Interviewer: How does a binder grip a site made mostly of loops, where exposed backbone and an aspartate need polar partners while nearby hydrophobic side chains need cover? That is the problem posed by this head decoration protein from Gammaproteobacteria.

The target sequence is: MSLKVQVPNAGHYIKMEAGSISRDKVTFSGGVFMPGEVYAVVASKAVKLDFAASSGAELAKGIAYAYVDASAADAEGVATTRLTEVNLNGLTLPDGYTAPNLASAVAELAKSHIVVRGV

The starting binder, a nanobody, is: QVQLQESGGGLVQPGGSLRLSCAASGFTFEYAIMSWVRQAPGEGREWVSTINSGGGATYYADSVEGRFTIARDNVKNTLYLLMDSLKSDDTAVYYCARGSGFFSISGLKYWGQGTQVTVSS

Structure prediction before any mutation:
């Protein structure tokens, strides 16, 4: 499929990472994920983060490394899943998130040692 | 109440430059994903560019990549579109919109009234 959108380079949000162990191949579901997009995990799949959910989709778990189109069917992609220092400015969170939402996402990512730097 | 007000449009010759601005109020701008969309005479609306809340991730339609730059000032609550190397087919009303419009403009929640850009020799 030809991409008609110019997106940020894969990994643009990364400051430092533990190279060989910081990324996983994960199954994405339910939409298009952009490089730097923070995702949640439901039923062992990376899904769109939704702070209003109660299914587990409200919990930030990882960051899409590159573009993944999972809108028509589940798709495999690479994600930052641990041991990485990232720039907040390069992350995509759901439109209109609140300060408590950001604090929650930062705390959840920290559980896997994904450290978010705010400036 | 969400309000978006575009400005900076005008008449320019091909190859020229323009800077569009969008003043935002009524929501927390720094947490919003913001987009530019344009509509040429007699055409449907076309997504142009999107910027994430922090400004570090920018996205462009192929038709404007390398010529247009999206930017934001979260202190002034202002979205910008810097347009260079303008062509006649860039002639359109340009709209500031809140939300991501990568693959469908129907996901954009709020729209401004637009500013006219005309590129003619």
């Amino acid at each position: 499929m030809s991409l008609k959108v110019q997106v940020p380079n894969a990994g643009h949000y990364i400051k430092m990472e533990a190279g060989s162990i910081s990324r996983d191949k994960v199954t994405f579901s339910g939409g298009v994920f952009m490089p730097g997009e923070v995702y949640a995990v439901v039923a062992s799949k990376a899904v769109k983060l939704d702070f209003a959910a109660s299914s587990g989709a409200e919990l930030a778990k990882g960051i899409a490394y590159a573009y993944v189109d999972a809108s028509a069917a589940d798709a495999e992609g690479v994600a930052t899943t641990r041991l990485t220092e990232v720039n907040l400015n390069g992350l995509t969170l759901p439109d209109g998130y609140t300060a408590p939402n950001l604090a929650s996402a930062v705390a959840e990512l920290a559980k896997s040692h994904i450290v978010v730097r705010g400036v | 109440q969400v309000q978006l007000q575009e400005s900076g449009g005008g008449l320019v010759q091909p190859g020229g430059s323009l800077r569009l601005s969008c003043a935002a109020s009524g929501f927390t701008f720094e947490y919003a994903i913001m987009s530019w969309v344009r509509q040429a005479p007699g055409e449907g609306r076309e997504w142009v560019s999107t910027i994430n809340s922090g400004g570090g991730a920018t996205y462009y339609a192929d038709s404007v990549e390398g010529r247009f730059t999206i930017a934001r000032d979260n202190v002034k609550n202002t979205l910008y579109l810097l347009m260079d190397s303008l062509k006649s087919d860039d002639t359109a009303v340009y709209y500031c919109a809140r939300g991501s419009g990568f693959f469908s403009i129907s996901g954009l929640k709020y729209w401004g009234q637009g500013t006219q850009v005309t590129v003619s020799s």

Designer: Every structure and outcome here is computed, and none rests on measurement. Numbering runs sequentially along each chain, without an antibody scheme.

Initially, the binder's CDR1 loop lies along target residues Asp95 to Ala99, and CDR2 hydrogen-bonds to target Asn89, Leu91 and Tyr97. CDR3 forms a salt bridge from its Arg98 to target Asp95 and sets two phenylalanines against target Met34. The framework holds the target's N-terminal stretch.

Interviewer: Is weaker binding expected with arginine in place of the binder's Ile33 and valine in place of Gly54?

Designer: Yes, far weaker binding is predicted, with no reliable bound arrangement. Ile33 rests against target Asp95, and Gly54 grazes target Asn89. Added charge or crowding could be responsible. The starting nanobody remains the working design.

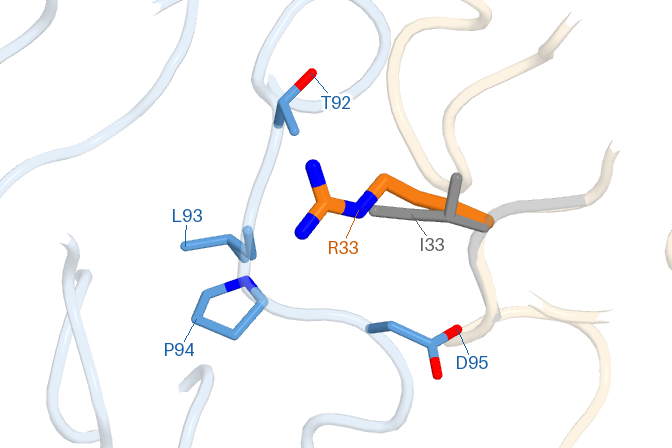
Arginine (orange) in place of Ile33 (gray), overlaid on the earlier design's pose, with target Thr92 to Asp95 in blue. Each close-up shows one of several predicted models, with close polar atoms joined by dashes; the text goes by what most predictions agree on, which may be fewer bonds.

Interviewer: Is the variant with leucine in place of Ile33 and valine in place of Gly56 expected to bind more tightly?

Designer: Yes, it is predicted to, and it becomes the working design. Leu33 preserves the packing and backbone hydrogen bond with target Asp95. Val56 trades glycine's backbone bond to target Asn89 for packing against target Asn89 and Gly90. That extra coverage may help, though neither mutation is tested alone.

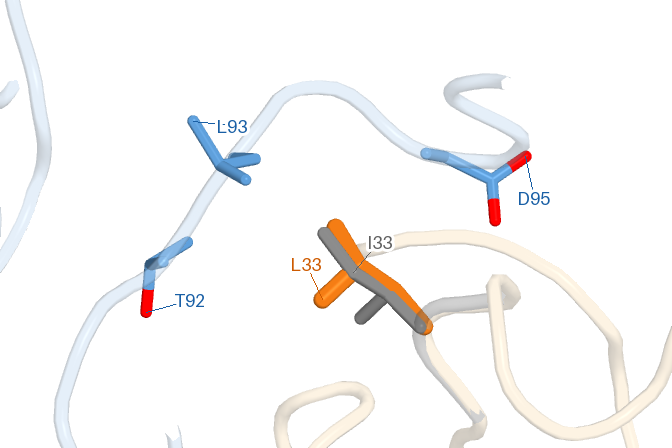
Leucine in place of Ile33, beside target Thr92, Leu93 and Asp95.

Interviewer: Can asparagine in place of Tyr31, with glutamine in place of Phe103, be regarded as beneficial?

Designer: No, the pair is predicted to be inconsequential and is not kept. Asn31 loses target Thr98 but bonds to the backbone of target Tyr97, which loses its bond with binder Ser53. Gln103 leaves target Val5 and Tyr67 for target Val32, while binder Phe102 picks up all three, perhaps compensating.

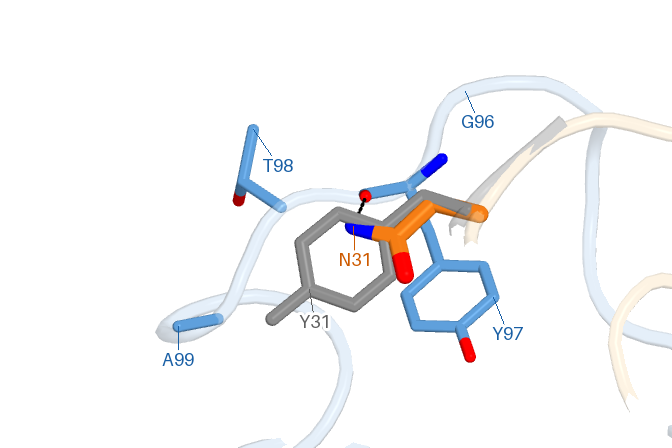
Asparagine in place of Tyr31, with target Gly96 to Ala99.

Interviewer: Choose one label for tryptophan in place of Leu33: beneficial, detrimental or neutral.

Designer: Detrimental, severely so in the prediction, which yields no convincing complex. The large indole probably cannot fit where leucine meets target Asp95.

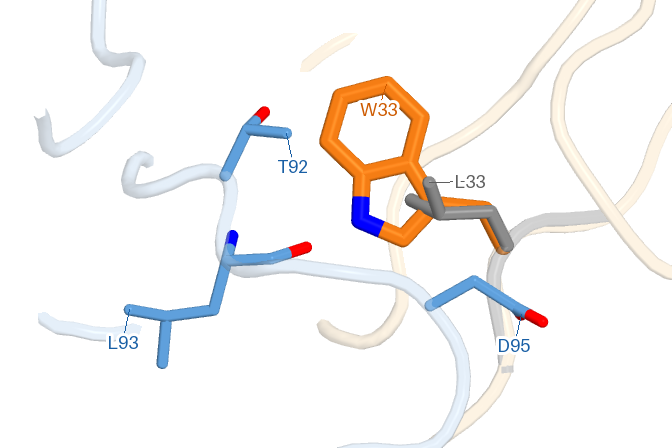
Tryptophan in place of Leu33, overlaid on the earlier design's pose, near target Thr92, Leu93 and Asp95.

Interviewer: Is weaker binding predicted with valine in place of Tyr31 and serine in place of Ala32?

Designer: No, comparable binding is expected, and the working design stands. Val31 keeps the backbone bond to target Gly96 but loses target Thr98, and binder Ser53 loses its bond to target Tyr97. Ser32, like alanine, only brushes the target. Position 31 apparently can manage without a ring.

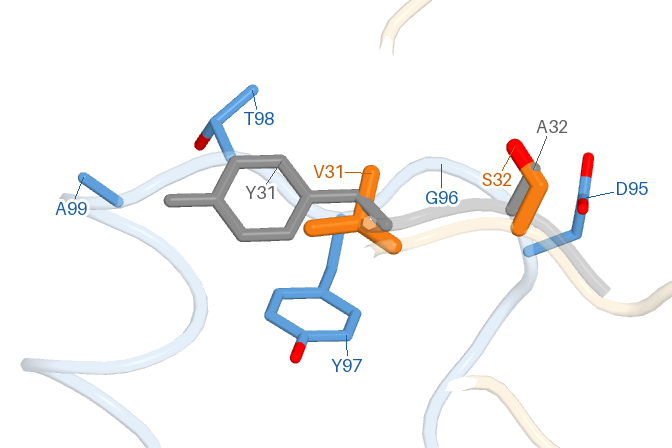
Valine in place of Tyr31 and serine in place of Ala32, along target Asp95 to Ala99.

Interviewer: Is modelled binding tighter with histidine in place of Asn52 and tryptophan in place of Phe102?

Designer: No, predicted binding is far weaker, and the binder's placement becomes uncertain. Asn52 hydrogen-bonds to the backbone of target Asn89 and Leu91, a job suited to a compact amide, while Phe102 covers target Met34. Either larger replacement might spoil the fit.

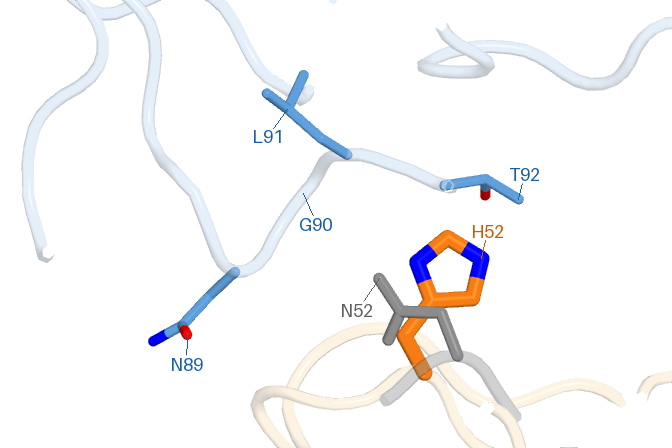
Histidine in place of Asn52, with target Asn89 to Thr92.

Interviewer: Does engagement benefit from glutamate in place of Leu33 and histidine in place of Arg98?

Designer: No, the modelled effect is strongly detrimental, leaving no dependable complex. The pair removes the arginine that pairs with target Asp95 and puts a negative charge where leucine touches that aspartate. Lost attraction and new repulsion are both plausible.

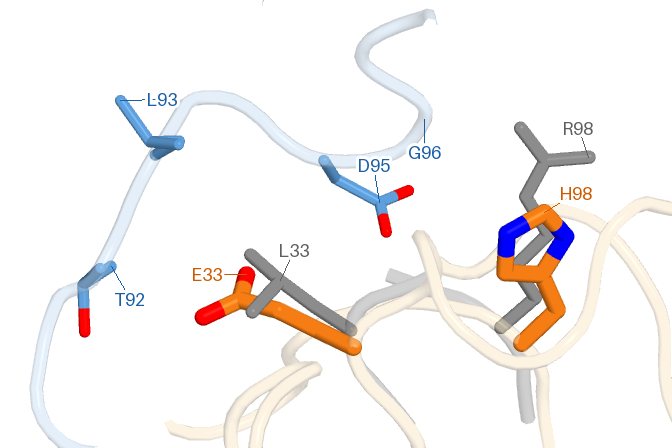
Glutamate in place of Leu33 and histidine in place of Arg98, near target Asp95 and Gly96.

Interviewer: Which label fits isoleucine in place of Tyr31 with methionine in place of Ala32: beneficial, detrimental or neutral?

Designer: Detrimental, by a large predicted margin, with no trustworthy binding geometry. Position 31 has tolerated other side chains, so suspicion falls on methionine, which may be too long for alanine's spot beside target Asp95 and Gly96.

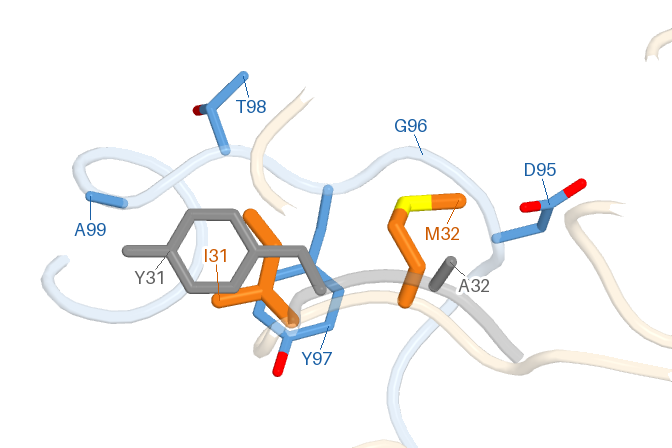
Isoleucine in place of Tyr31 and methionine in place of Ala32, along target Asp95 to Ala99.

Interviewer: Would weaker binding be expected with isoleucine in place of Leu33 and valine in place of Gly54?

Designer: Yes, much weaker binding is predicted, without a clear bound arrangement. Isoleucine is accommodated in the starting design, which points toward Val54. The CDR2 loop may need glycine's small size or flexibility near target Asn89.

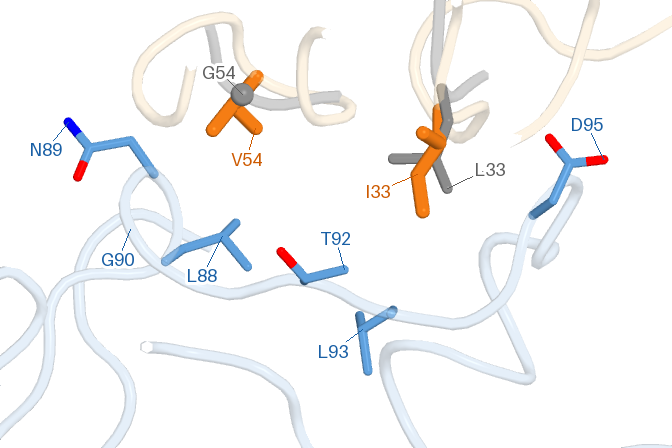
Isoleucine in place of Leu33 and valine in place of Gly54, with target Asn89, Thr92 and Asp95.

Interviewer: Is valine in place of Ser53 predicted to tighten binding?

Designer: No, computed binding is far weaker, and no reliable complex emerges. Serine hydrogen-bonds to target Tyr97, but other variants lose that bond harmlessly, so valine's branched bulk is the likelier problem.

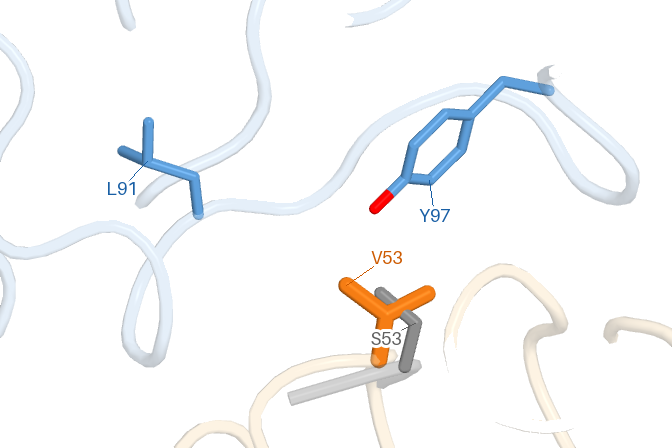
Valine in place of Ser53, beside target Leu91 and Tyr97.

Interviewer: Can serine in place of Ala32, with leucine in place of the binder's Met34, be considered beneficial?

Designer: Yes, a benefit is predicted, and both mutations join the working design. The contacts do not explain it: position 32 still only skims target Asp95 and Gly96, and binder position 34 has no lasting target contact before or after.

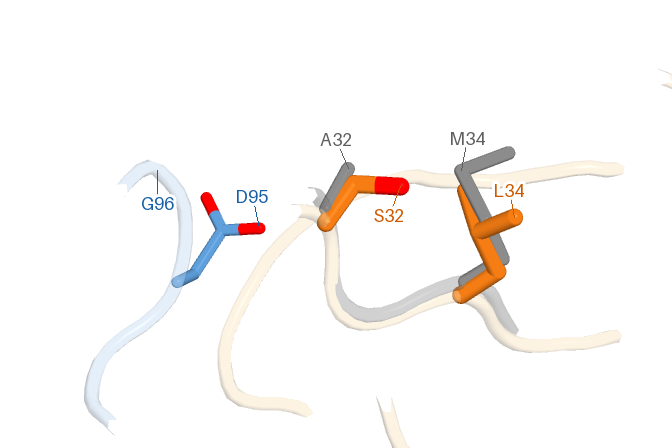
Serine in place of Ala32 and leucine in place of binder Met34, with target Asp95 and Gly96.

Interviewer: Is glutamate in place of Ser100 beneficial, detrimental or neutral?

Designer: Beneficial in the prediction, and it is carried forward. Serine scarcely reaches target Asp95 from CDR3, whereas glutamate hydrogen-bonds to that residue's backbone. Its length presumably lets the carboxylate find a backbone NH despite the nearby negative charge.

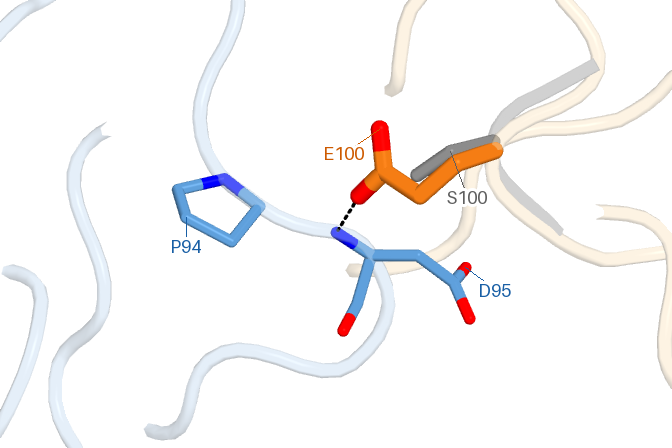
Glutamate in place of Ser100, beside target Pro94 and Asp95.

Interviewer: Is weaker binding predicted with glycine in place of Ser53 and histidine in place of Tyr59?

Designer: Yes, far weaker binding is expected. Gly53 gives up light contact with target Leu91 and Tyr97. His59 retains target Pro8 and Met34 but loses target Val7. A smaller, more polar ring may cover that hydrophobic patch poorly, although glycine could also loosen CDR2.

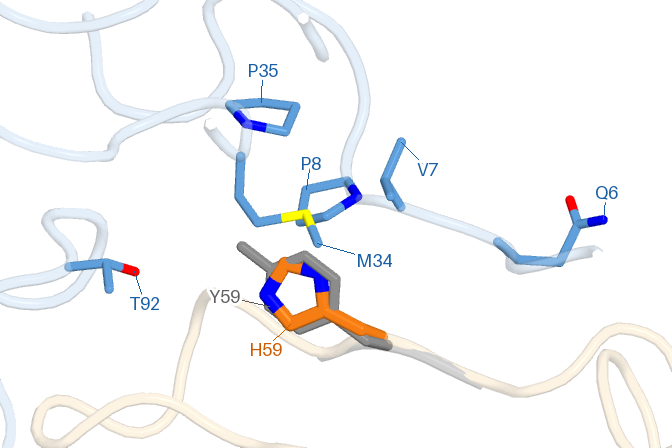
Histidine in place of Tyr59, near target Val7, Pro8 and Met34.

Interviewer: Is the variant with tyrosine in place of both Ala57 and Phe103 predicted to bind more tightly?

Designer: No, modelled binding is much weaker, with no credible placement. Ala57 sits close to target Pro8, His12, Asn89 and Gly90, where a ring might clash. Phe103 now nestles among target Leu3, Val5, Val7, Met34 and Tyr67, where burying a hydroxyl could be costly.

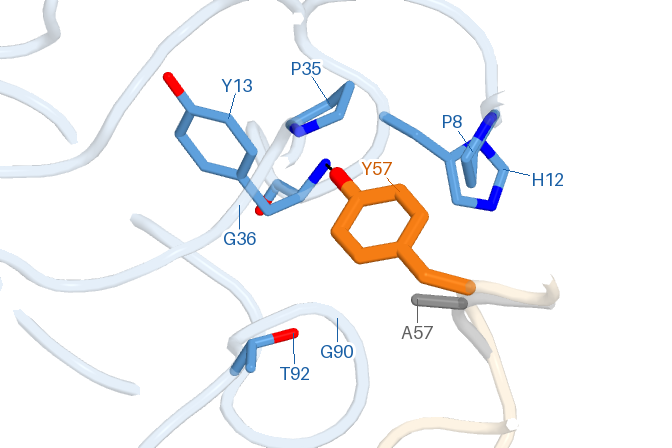
Tyrosine in place of Ala57, near target Pro8, His12 and Gly90.

Interviewer: Can arginine in place of Leu33 be regarded as beneficial?

Designer: No, it is predicted to be detrimental. Arginine keeps the contacts with target Asp95 and adds a bond to the backbone of target Leu93, while binder Ser53 regains its bond to target Tyr97. The cost of stripping water from a charged group may outweigh those gains.

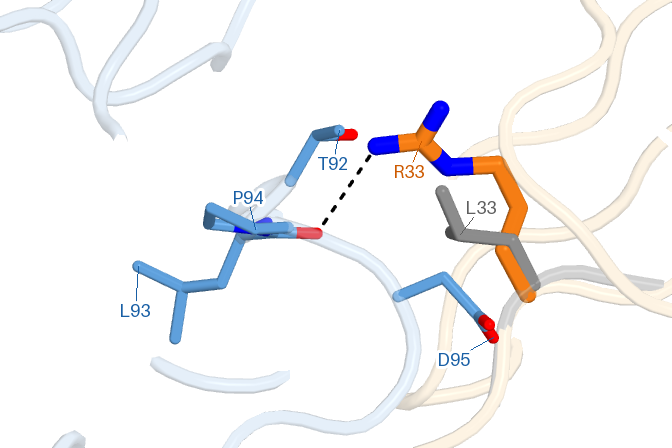
Arginine in place of Leu33, with target Thr92 to Asp95.

Interviewer: How would you label arginine in place of Leu33 together with tyrosine in place of Phe102?

Designer: Strongly detrimental, by prediction. Arginine makes the same contacts as before, while Tyr102 keeps target Met34 but loses phenylalanine's contact with target Thr92. The drop exceeds that for arginine alone, suggesting that the hydroxyl adds harm in this setting.

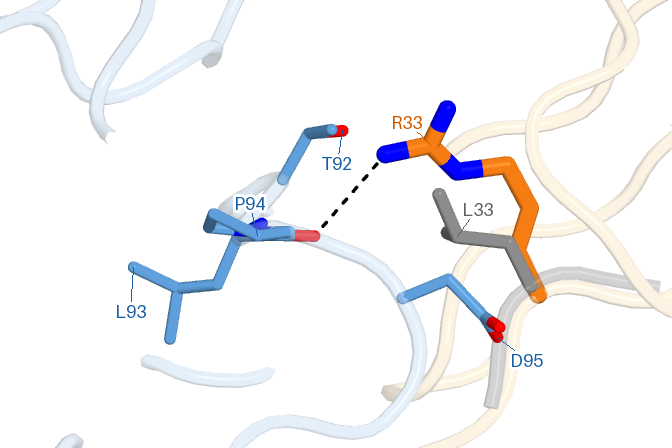
Arginine in place of Leu33, beside target Thr92, Leu93, Pro94 and Asp95.

Interviewer: Is weaker binding expected with lysine in place of Leu33?

Designer: Yes, far weaker binding is predicted. Lysine preserves the contacts with target Asp95 and also leans on target Pro94, so lost contacts are no explanation. Partly burying a charge may again be the cost.

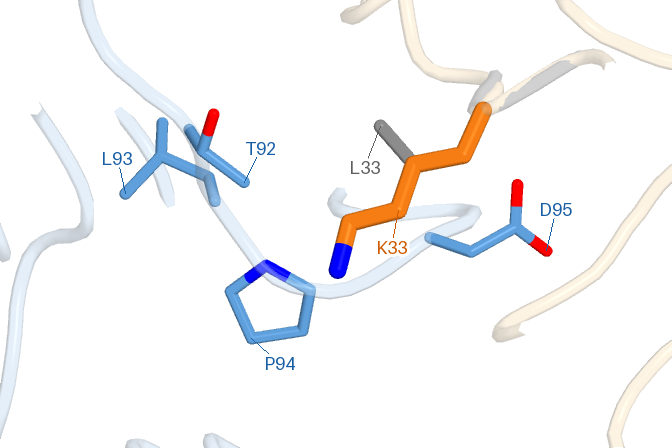
Lysine in place of Leu33, with target Thr92 to Asp95.

Interviewer: Is computed binding tighter with histidine in place of Glu30 and proline in place of Ser32?

Designer: No, predicted binding is far weaker, with no well-defined complex. Glu30 only grazes target Tyr97, as Ser32 does target Asp95 and Gly96. Proline might distort the backbone between binder Tyr31 and Leu33, which both bond to the target, but histidine could contribute too.

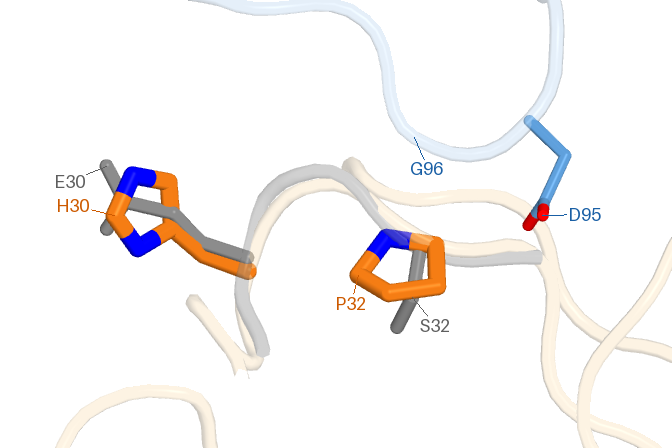
Histidine in place of Glu30 and proline in place of Ser32, near target Asp95 and Gly96.

Interviewer: Which design comes out best overall?

Designer: The one carrying Ser32, Leu33, Leu34, Val56 and Glu100. It is predicted to bind far better than the start, with a confidently modelled interface.

Its sequence is: QVQLQESGGGLVQPGGSLRLSCAASGFTFEYSLLSWVRQAPGEGREWVSTINSGGVATYYADSVEGRFTIARDNVKNTLYLLMDSLKSDDTAVYYCARGEGFFSISGLKYWGQGTQVTVSS

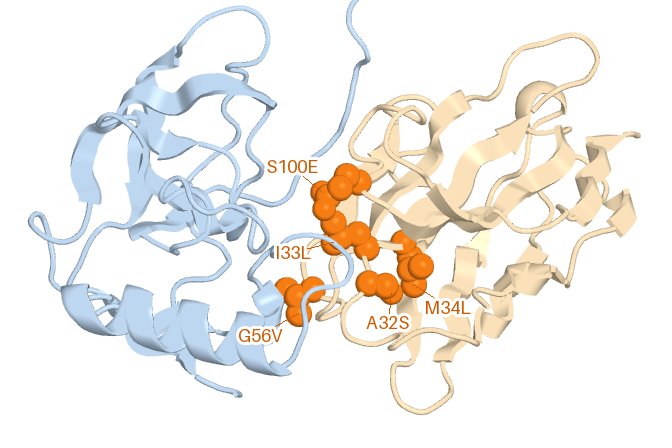
The whole final complex, with the target pale blue, the binder pale orange and side chains that differ from the start as orange spheres.

Interviewer: What does this target want from a binder?

Designer: The predictions favor surrounding target Asp95 with a salt bridge from binder Arg98, a hydrogen bond from Glu100 and a medium-sized aliphatic residue at 33. Binder position 31 bonds through its backbone and accepts several side chains, while serine at 32 and leucine at 34 are favored together.

In CDR2, they favor Asn52 facing the target's backbone, small residues at 53, 54 and 57, and valine at 56 when paired with Leu33. The binder's Tyr59, Phe102 and Phe103 supply aromatic cover around target Met34. Framework Trp47, Tyr60, Asp62 and Glu65 hold target Lys4 to Gln6, though no variant tests them.

The predictions argue against charge or a bulky ring at binder position 33, even when contacts are gained, and against valine at 53. Less certainly, because the evidence comes from paired mutations, they discourage bulk or proline at 32, larger residues at 52, 54 and 57, and hydroxyls on the CDR3 phenylalanines.